# Mutating a nanobody against a cupin domain-containing protein

The target, a cupin domain-containing protein from Pseudomonadota: MNNHSEKFCISRAKNATFENDQFRTWLSARDLGLATATNGAFGAQVTRAKELGHSTGKHYHEMTFQMIYVLNGWVKFWYENEGEFLLEKGDFVYHPPTAAHDLLDYSADVELLEVYSPSSPETIDV

The starting design, a 125-residue nanobody: EVQLQASGGGFVQPGGSLRLSCAASGYTGSIGAIGWFRQAPGKEREFVSAISTGRSGRTYYADSVKGRFTISRDNSKNTVYLQMNSLRAEDTATYYCAPLQVGIGGGLYPLGDYWGQGTQVTVSS

Modelled complex:
Amino acid sequence: MNNHSEKFCISRAKNATFENDQFRTWLSARDLGLATATNGAFGAQVTRAKELGHSTGKHYHEMTFQMIYVLNGWVKFWYENEGEFLLEKGDFVYHPPTAAHDLLDYSADVELLEVYSPSSPETIDV
Amino acid sequence: EVQLQASGGGFVQPGGSLRLSCAASGYTGSIGAIGWFRQAPGKEREFVSAISTGRSGRTYYADSVKGRFTISRDNSKNTVYLQMNSLRAEDTATYYCAPLQVGIGGGLYPLGDYWGQGTQVTVSS
Repeated sequence: MNNHSEKFCISRAKNATFENDQFRTWLSARDLGLATATNGAFGAQVTRAKELGHSTGKHYHEMTFQMIYVLNGWVKFWYENEGEFLLEKGDFVYHPPTAAHDLLDYSADVELLEVYSPSSPETIDV
Repeated sequence: EVQLQASGGGFVQPGGSLRLSCAASGYTGSIGAIGWFRQAPGKEREFVSAISTGRSGRTYYADSVKGRFTISRDNSKNTVYLQMNSLRAEDTATYYCAPLQVGIGGGLYPLGDYWGQGTQVTVSS
């Protein structure tokens, strides 16, 4: 392992800023500071949608870990070899790293907590 | 602490080519990608292209430039290049390079508010 400087980290929702996704412009995310705190070992964000009617397309990640927890609203995912699932506030899902998935649909008020490793995963469209 | 300097702009006729450079200095451990943006007078800044700093070197292109622009990197020089071919009057803008985070799902998010001075590209018949 390279030299690490890991730090204690709090992200306060009260004053948080959501940044617009520059490629998928219907999304925004609030960074939680985990990537900086762990020198890239882990990342975390809260994701919101800015407009309805979009999907991500099928893709997978070259990563060791990813989880999603629904903080608000609902989201529909497709998972390779599992099918489609509607996830609502309070629901949790774990992805195998090599499984393809697609965000198919979502509510206007959707909020997702996403935690993953590493903080800059490679994403492969299929 | 990371500093990105865009250069290589100039005046070119329609159909011509230019190559922009984005030289990076400082620590880049938290940067997931380096991206090019452009802003014409009276318009909002828009995404042009990005390249991942990860092993895959995944490239991203706005629809308006696909097939005409090619992004690449030279890690030995900490430099990202934007090769712009078949230039059109609509490509006239100040071009900026900026550090980006790559979020889950391949999203691209700016790191901070600093955009630097940019480099002017003018395409005129």

Residues are numbered sequentially along each chain, without an antibody numbering scheme. The site included the target's E19–R24 loop, strand residues such as H61, Q66, E114 and Y116, and the S119–D125 stretch. The starting nanobody met the first two regions mainly with CDR3 and the third with CDR2. All structures and binding changes described here were predicted by computer, and none was measured.

## Trial 1: S30->I and Q101->R

Together, these mutations ranked better than the start and became the current lead. In CDR1, S30 had made no steady contact, whereas isoleucine rested against target A35. In CDR3, Q101 had only grazed A35, while the longer, positively charged arginine formed a salt bridge with target D31 and a hydrogen bond to Q45. Either change could have supplied the gain.

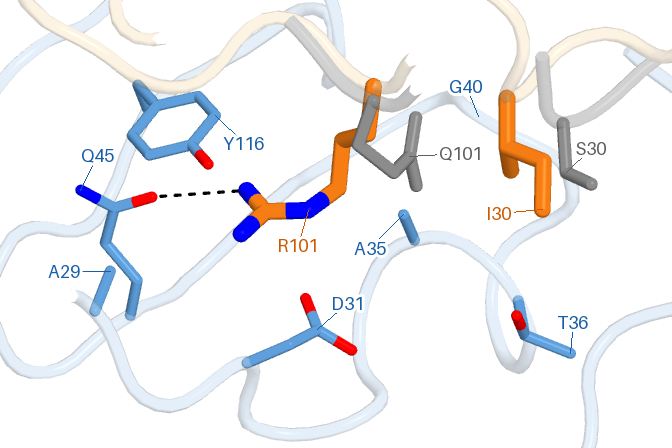
Q101->R and S30->I near target D31, A35 and Q45, with old side chains gray, new ones orange and target residues blue. Here and below, any dashes link polar atoms that lie close in one sampled model; some don't hold up in repeat predictions, and the text doesn't count them.

## Trial 2: R58->G and L108->P

The predicted effect was negative. R58 in CDR2 had paired with target D125, though it also lay near the like-charged R24. L108 in CDR3 had touched target F23 and hydrogen-bonded through its backbone to D21 and Q22. Glycine has no charge and proline no backbone NH, so both were plausible liabilities, but the mutant could not be placed reliably.

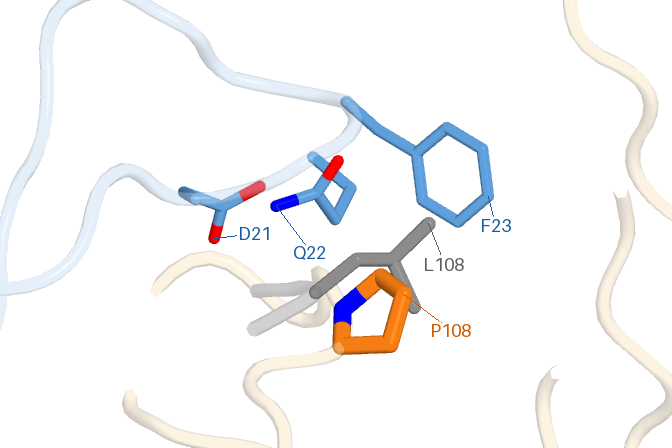
L108->P beside target D21, Q22 and F23.

## Trial 3: I30->M

This mutation ranked about level with the current lead and was not kept. Methionine reached target T36 as well as A35, but the wider contact brought no evident benefit.

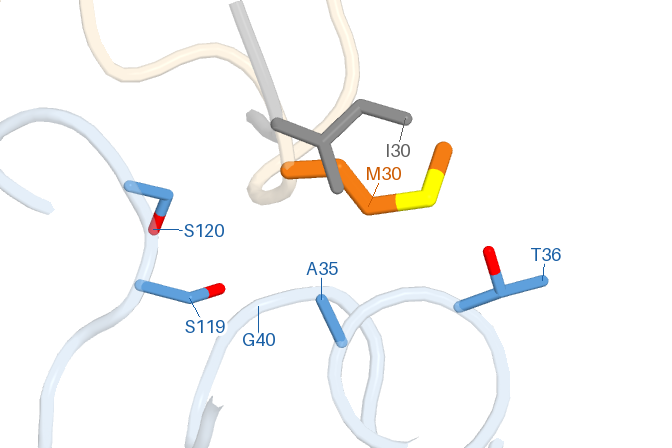
I30->M near target A35 and T36.

## Trial 4: V102->I and I104->L

These CDR3 mutations were computed to be neutral, so the lead stood. V102 had skimmed target S119–P121, while isoleucine settled against S120 and made a backbone hydrogen bond to it. L104 retained the isoleucine's contacts with target H61, Q66, E114 and Y116 but lost M63. Both swaps may have been tolerated, or their effects may have cancelled.

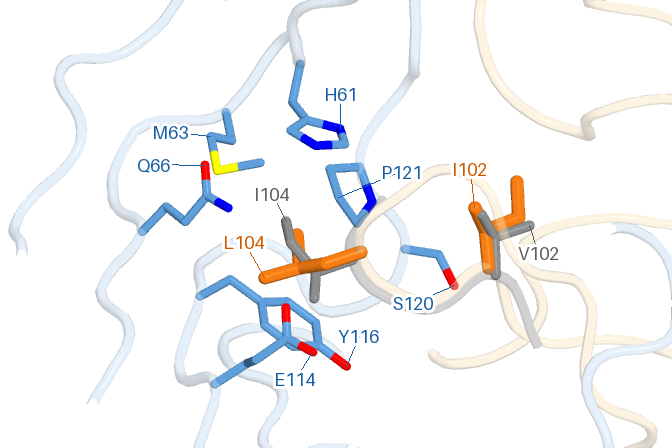
I104->L and V102->I with target H61, Q66, Y116 and S120.

## Trial 5: I104->F

Expected affinity was essentially unchanged, and I104 stayed. Phenylalanine kept the contact with target E114 but traded the others for the hydrophobic I68, F77 and L103. The pocket apparently had room for more than one nonpolar shape.

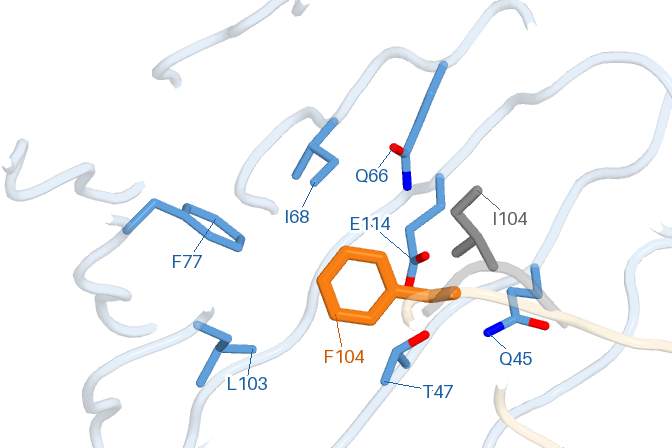
I104->F among target I68, F77, L103 and E114.

## Trial 6: I30->L

Leucine ranked much like isoleucine and was not adopted. Like methionine, it touched target A35 and T36. Position 30 seemed indifferent to which of these hydrophobic side chains it carried.

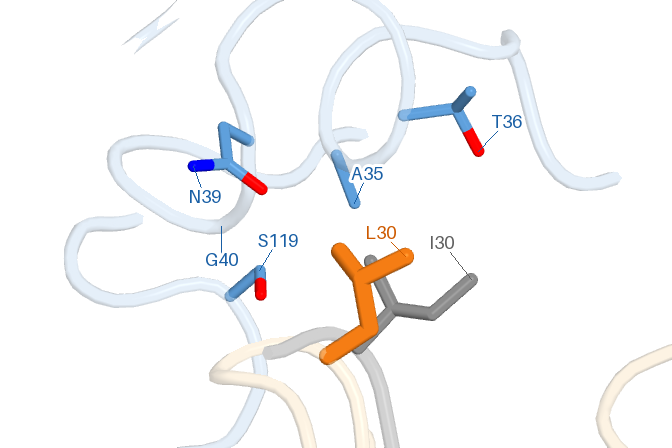
I30->L near target A35 and T36.

## Trial 7: Y109->R

This mutation was expected to reduce affinity sharply. Y109 in CDR3 had lain against target E19, N20, D21 and A29, and with arginine no dependable binding arrangement emerged. A positive charge might seem to suit the acidic neighbors, but the result suggested that this surface favored the broad, flat tyrosine ring.

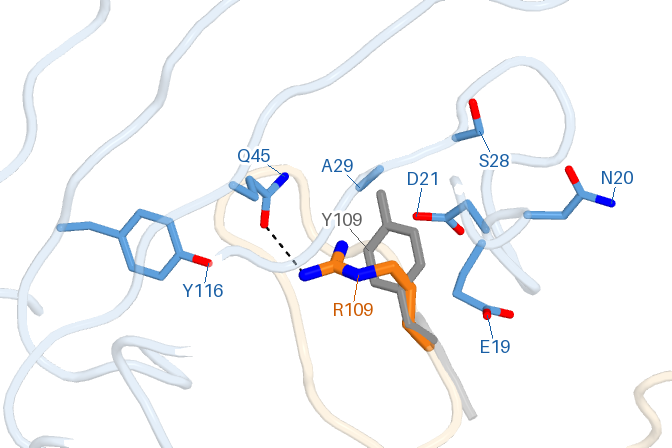
Y109->R beside target E19, N20, D21 and A29.

## Trial 8: I104->Y and L108->S

The pair ranked far worse, and the modelled complex was too uncertain to interpret. Tyrosine would bring a hydroxyl into the pocket that had accepted phenylalanine, while serine would remove the nonpolar bulk that had met target F23. Either could have been costly.

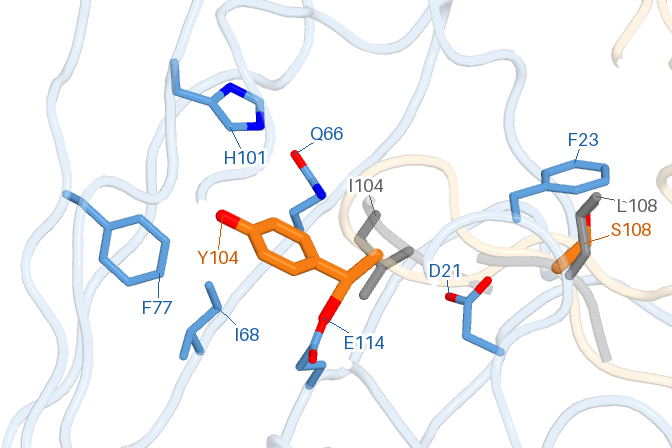
I104->Y and L108->S with target F23, I68, F77 and E114.

## Trial 9: R101->N and Y109->G

The combination was computed to be unfavorable. Asparagine could not reproduce the salt bridge from R101 to target D31, and glycine removed the ring that had covered E19–D21. Without a trustworthy structure or separate tests, the loss could not be divided between them.

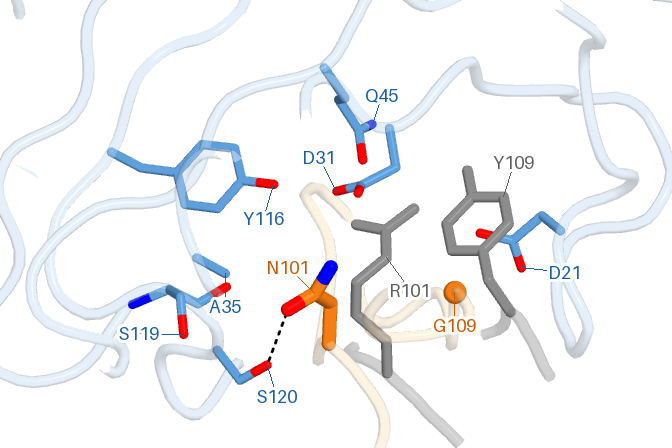
R101->N and Y109->G near target D21, D31 and Q45.

## Trial 10: G105->L

The predicted effect was positive, and this design became the current lead. G105 in CDR3 had offered only a backbone hydrogen bond to target R24. Leucine preserved it and added contacts with target L27, L103 and E114, while the neighboring I104 gained a backbone hydrogen bond to target H61. The new side chain probably filled a partly hydrophobic space that glycine had left empty.

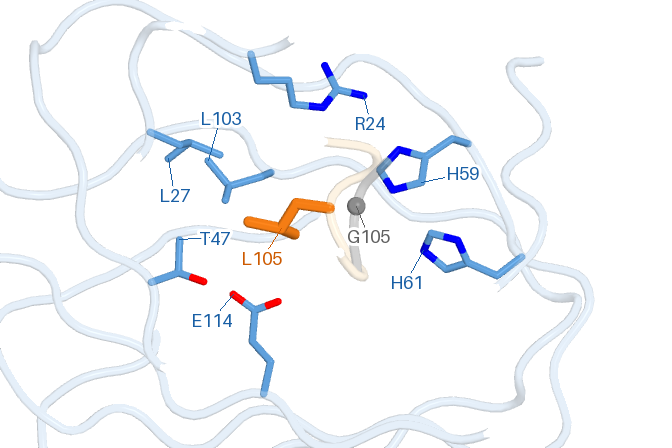
G105->L among target R24, L27, L103 and E114.

## Trial 11: A33->S

This CDR1 mutation ranked worse and was set aside. Neither alanine nor serine touched the target steadily. Elsewhere, V102 lost a backbone hydrogen bond to target S120, while I30, I104 and L105 gained contacts with target N39, E114 and F77, respectively. These mixed shifts did not clearly explain the result.

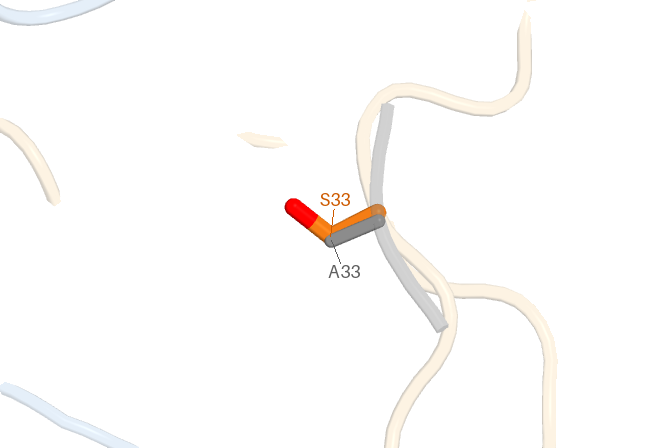
A33->S, with no target residue close enough to be drawn.

## Trial 12: R101->S and L108->M

A large negative effect was predicted, with no credible placement on the target. Serine lacked the charge and reach that had linked R101 to target D31 and Q45. Methionine remained hydrophobic but might have fitted F23 differently from leucine. Neither mutation was tested alone.

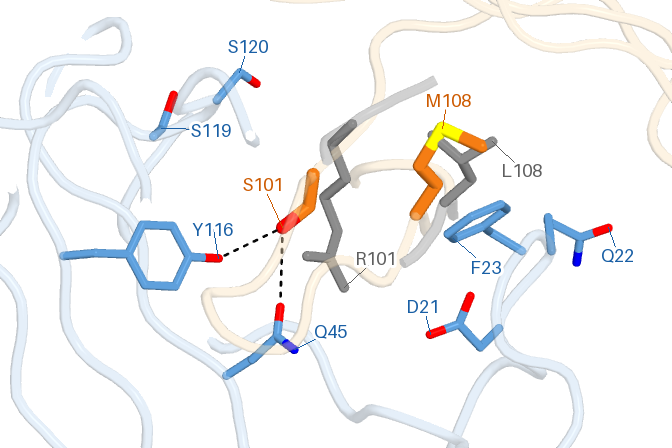
L108->M and R101->S with target Q22, F23 and Q45.

## Trial 13: A33->S and G103->P

This pair was expected to enhance affinity and became the current lead. G103 in CDR3 had merely brushed target Q45, whereas proline nestled against Q45 and Y116. S33 now made a backbone hydrogen bond to target S120, as did binder L100, and R101 gained a salt bridge with target E19. In exchange, I30 lost its contacts with A35 and S120, and R55 its backbone hydrogen bond to target E122.

Because A33->S alone had ranked worse, proline appeared to make the difference, perhaps by stiffening CDR3 as well as adding contact. Whether it needed the serine remained untested.

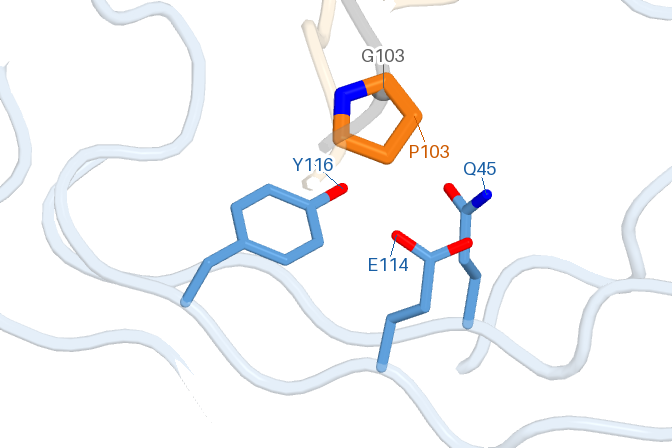
G103->P beside target Q45, E114 and Y116.

## Trial 14: S52->T and S56->D

These CDR2 mutations were computed to be unfavorable. Both serines had hydrogen-bonded to target E122. T52 only grazed it, and D56 kept a backbone bond but set a negative charge beside the glutamate. Binder G54 also lost its bond to E122, and R55 its salt bridge with target E62. Charge repulsion and a disturbed hydrogen-bond network were both plausible causes.

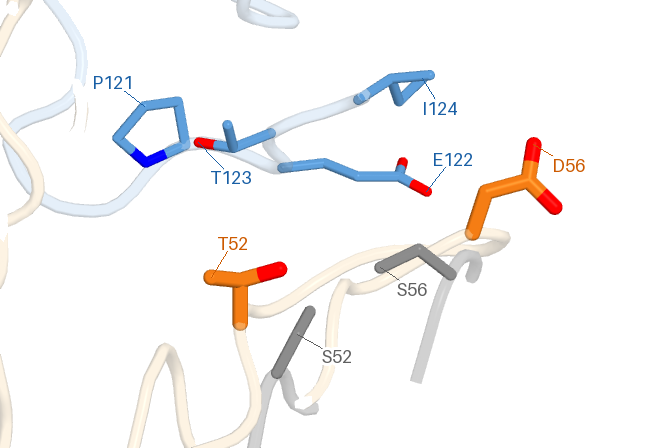
S56->D and S52->T near target P121, E122 and T123.

## Trial 15: G106->Y and L108->G

The double mutant ranked far worse and yielded no reliable complex. G106 in CDR3 had sat lightly against target F23, R24, H59 and H61, where a tyrosine might not have fitted. Glycine at 108 would have given up the side-chain contact with F23 and loosened the loop.

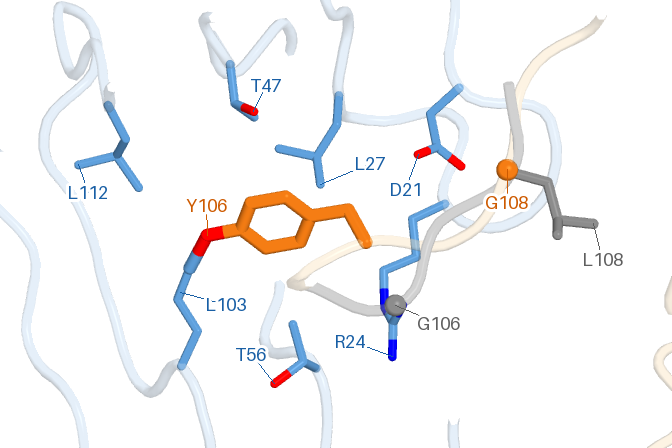
G106->Y and L108->G with target D21, R24 and L27.

## Trial 16: V102->R

Arginine was expected to reduce affinity, so valine stayed. R102 kept the backbone hydrogen bond with target S119 and the contacts with S120 and P121, and also reached T123. However, G54 lost its bond to target E122, and R101 its salt bridge with E19. The long, charged side chain may have unsettled the surrounding interface.

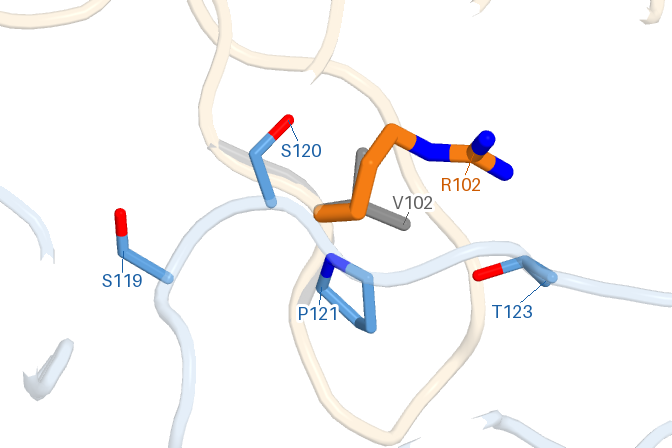
V102->R beside target S119, S120, P121 and T123.

## The final design

The best design, from trial 13, carried S30->I, A33->S, Q101->R, G103->P and G105->L. It ranked far better than the start, and its interface was predicted with moderate confidence.

Its sequence: EVQLQASGGGFVQPGGSLRLSCAASGYTGIIGSIGWFRQAPGKEREFVSAISTGRSGRTYYADSVKGRFTISRDNSKNTVYLQMNSLRAEDTATYYCAPLRVPILGGLYPLGDYWGQGTQVTVSS

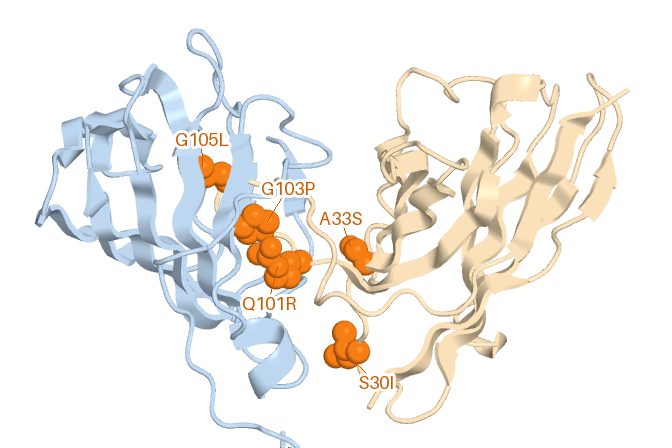
The whole final complex, with the target pale blue, the binder pale orange and side chains that differ from the start as orange spheres.

## What the target wants from a binder

The predictions favored an interface carried mainly by CDR3. Nonpolar side chains suited the pocket, with I104 against target M63, I68 and Y116 and L105 against target L27, F77 and L103. The L105 side chain was the one gain shown by a single mutation, while position 104 also accepted phenylalanine. Nearby, the favored designs had proline at 103 against target Q45 and Y116, and arginine at 101 pairing with target E19 and D31, although that arginine was never tested in isolation.

Along the target's E19–F23 segment, the predictions favored keeping the aromatic Y109 and probably L108. Every replacement of L108 ranked worse, but always alongside another mutation. In CDR2, the small hydrogen-bonding S52 and S56 suited target E122, and R58 complemented D125. Position 30 showed no preference among isoleucine, leucine and methionine.

The predictions argued against arginine at 102 or 109, against serine at 33 without P103 and, less certainly, against an acidic residue beside target E122 or bulk at 106.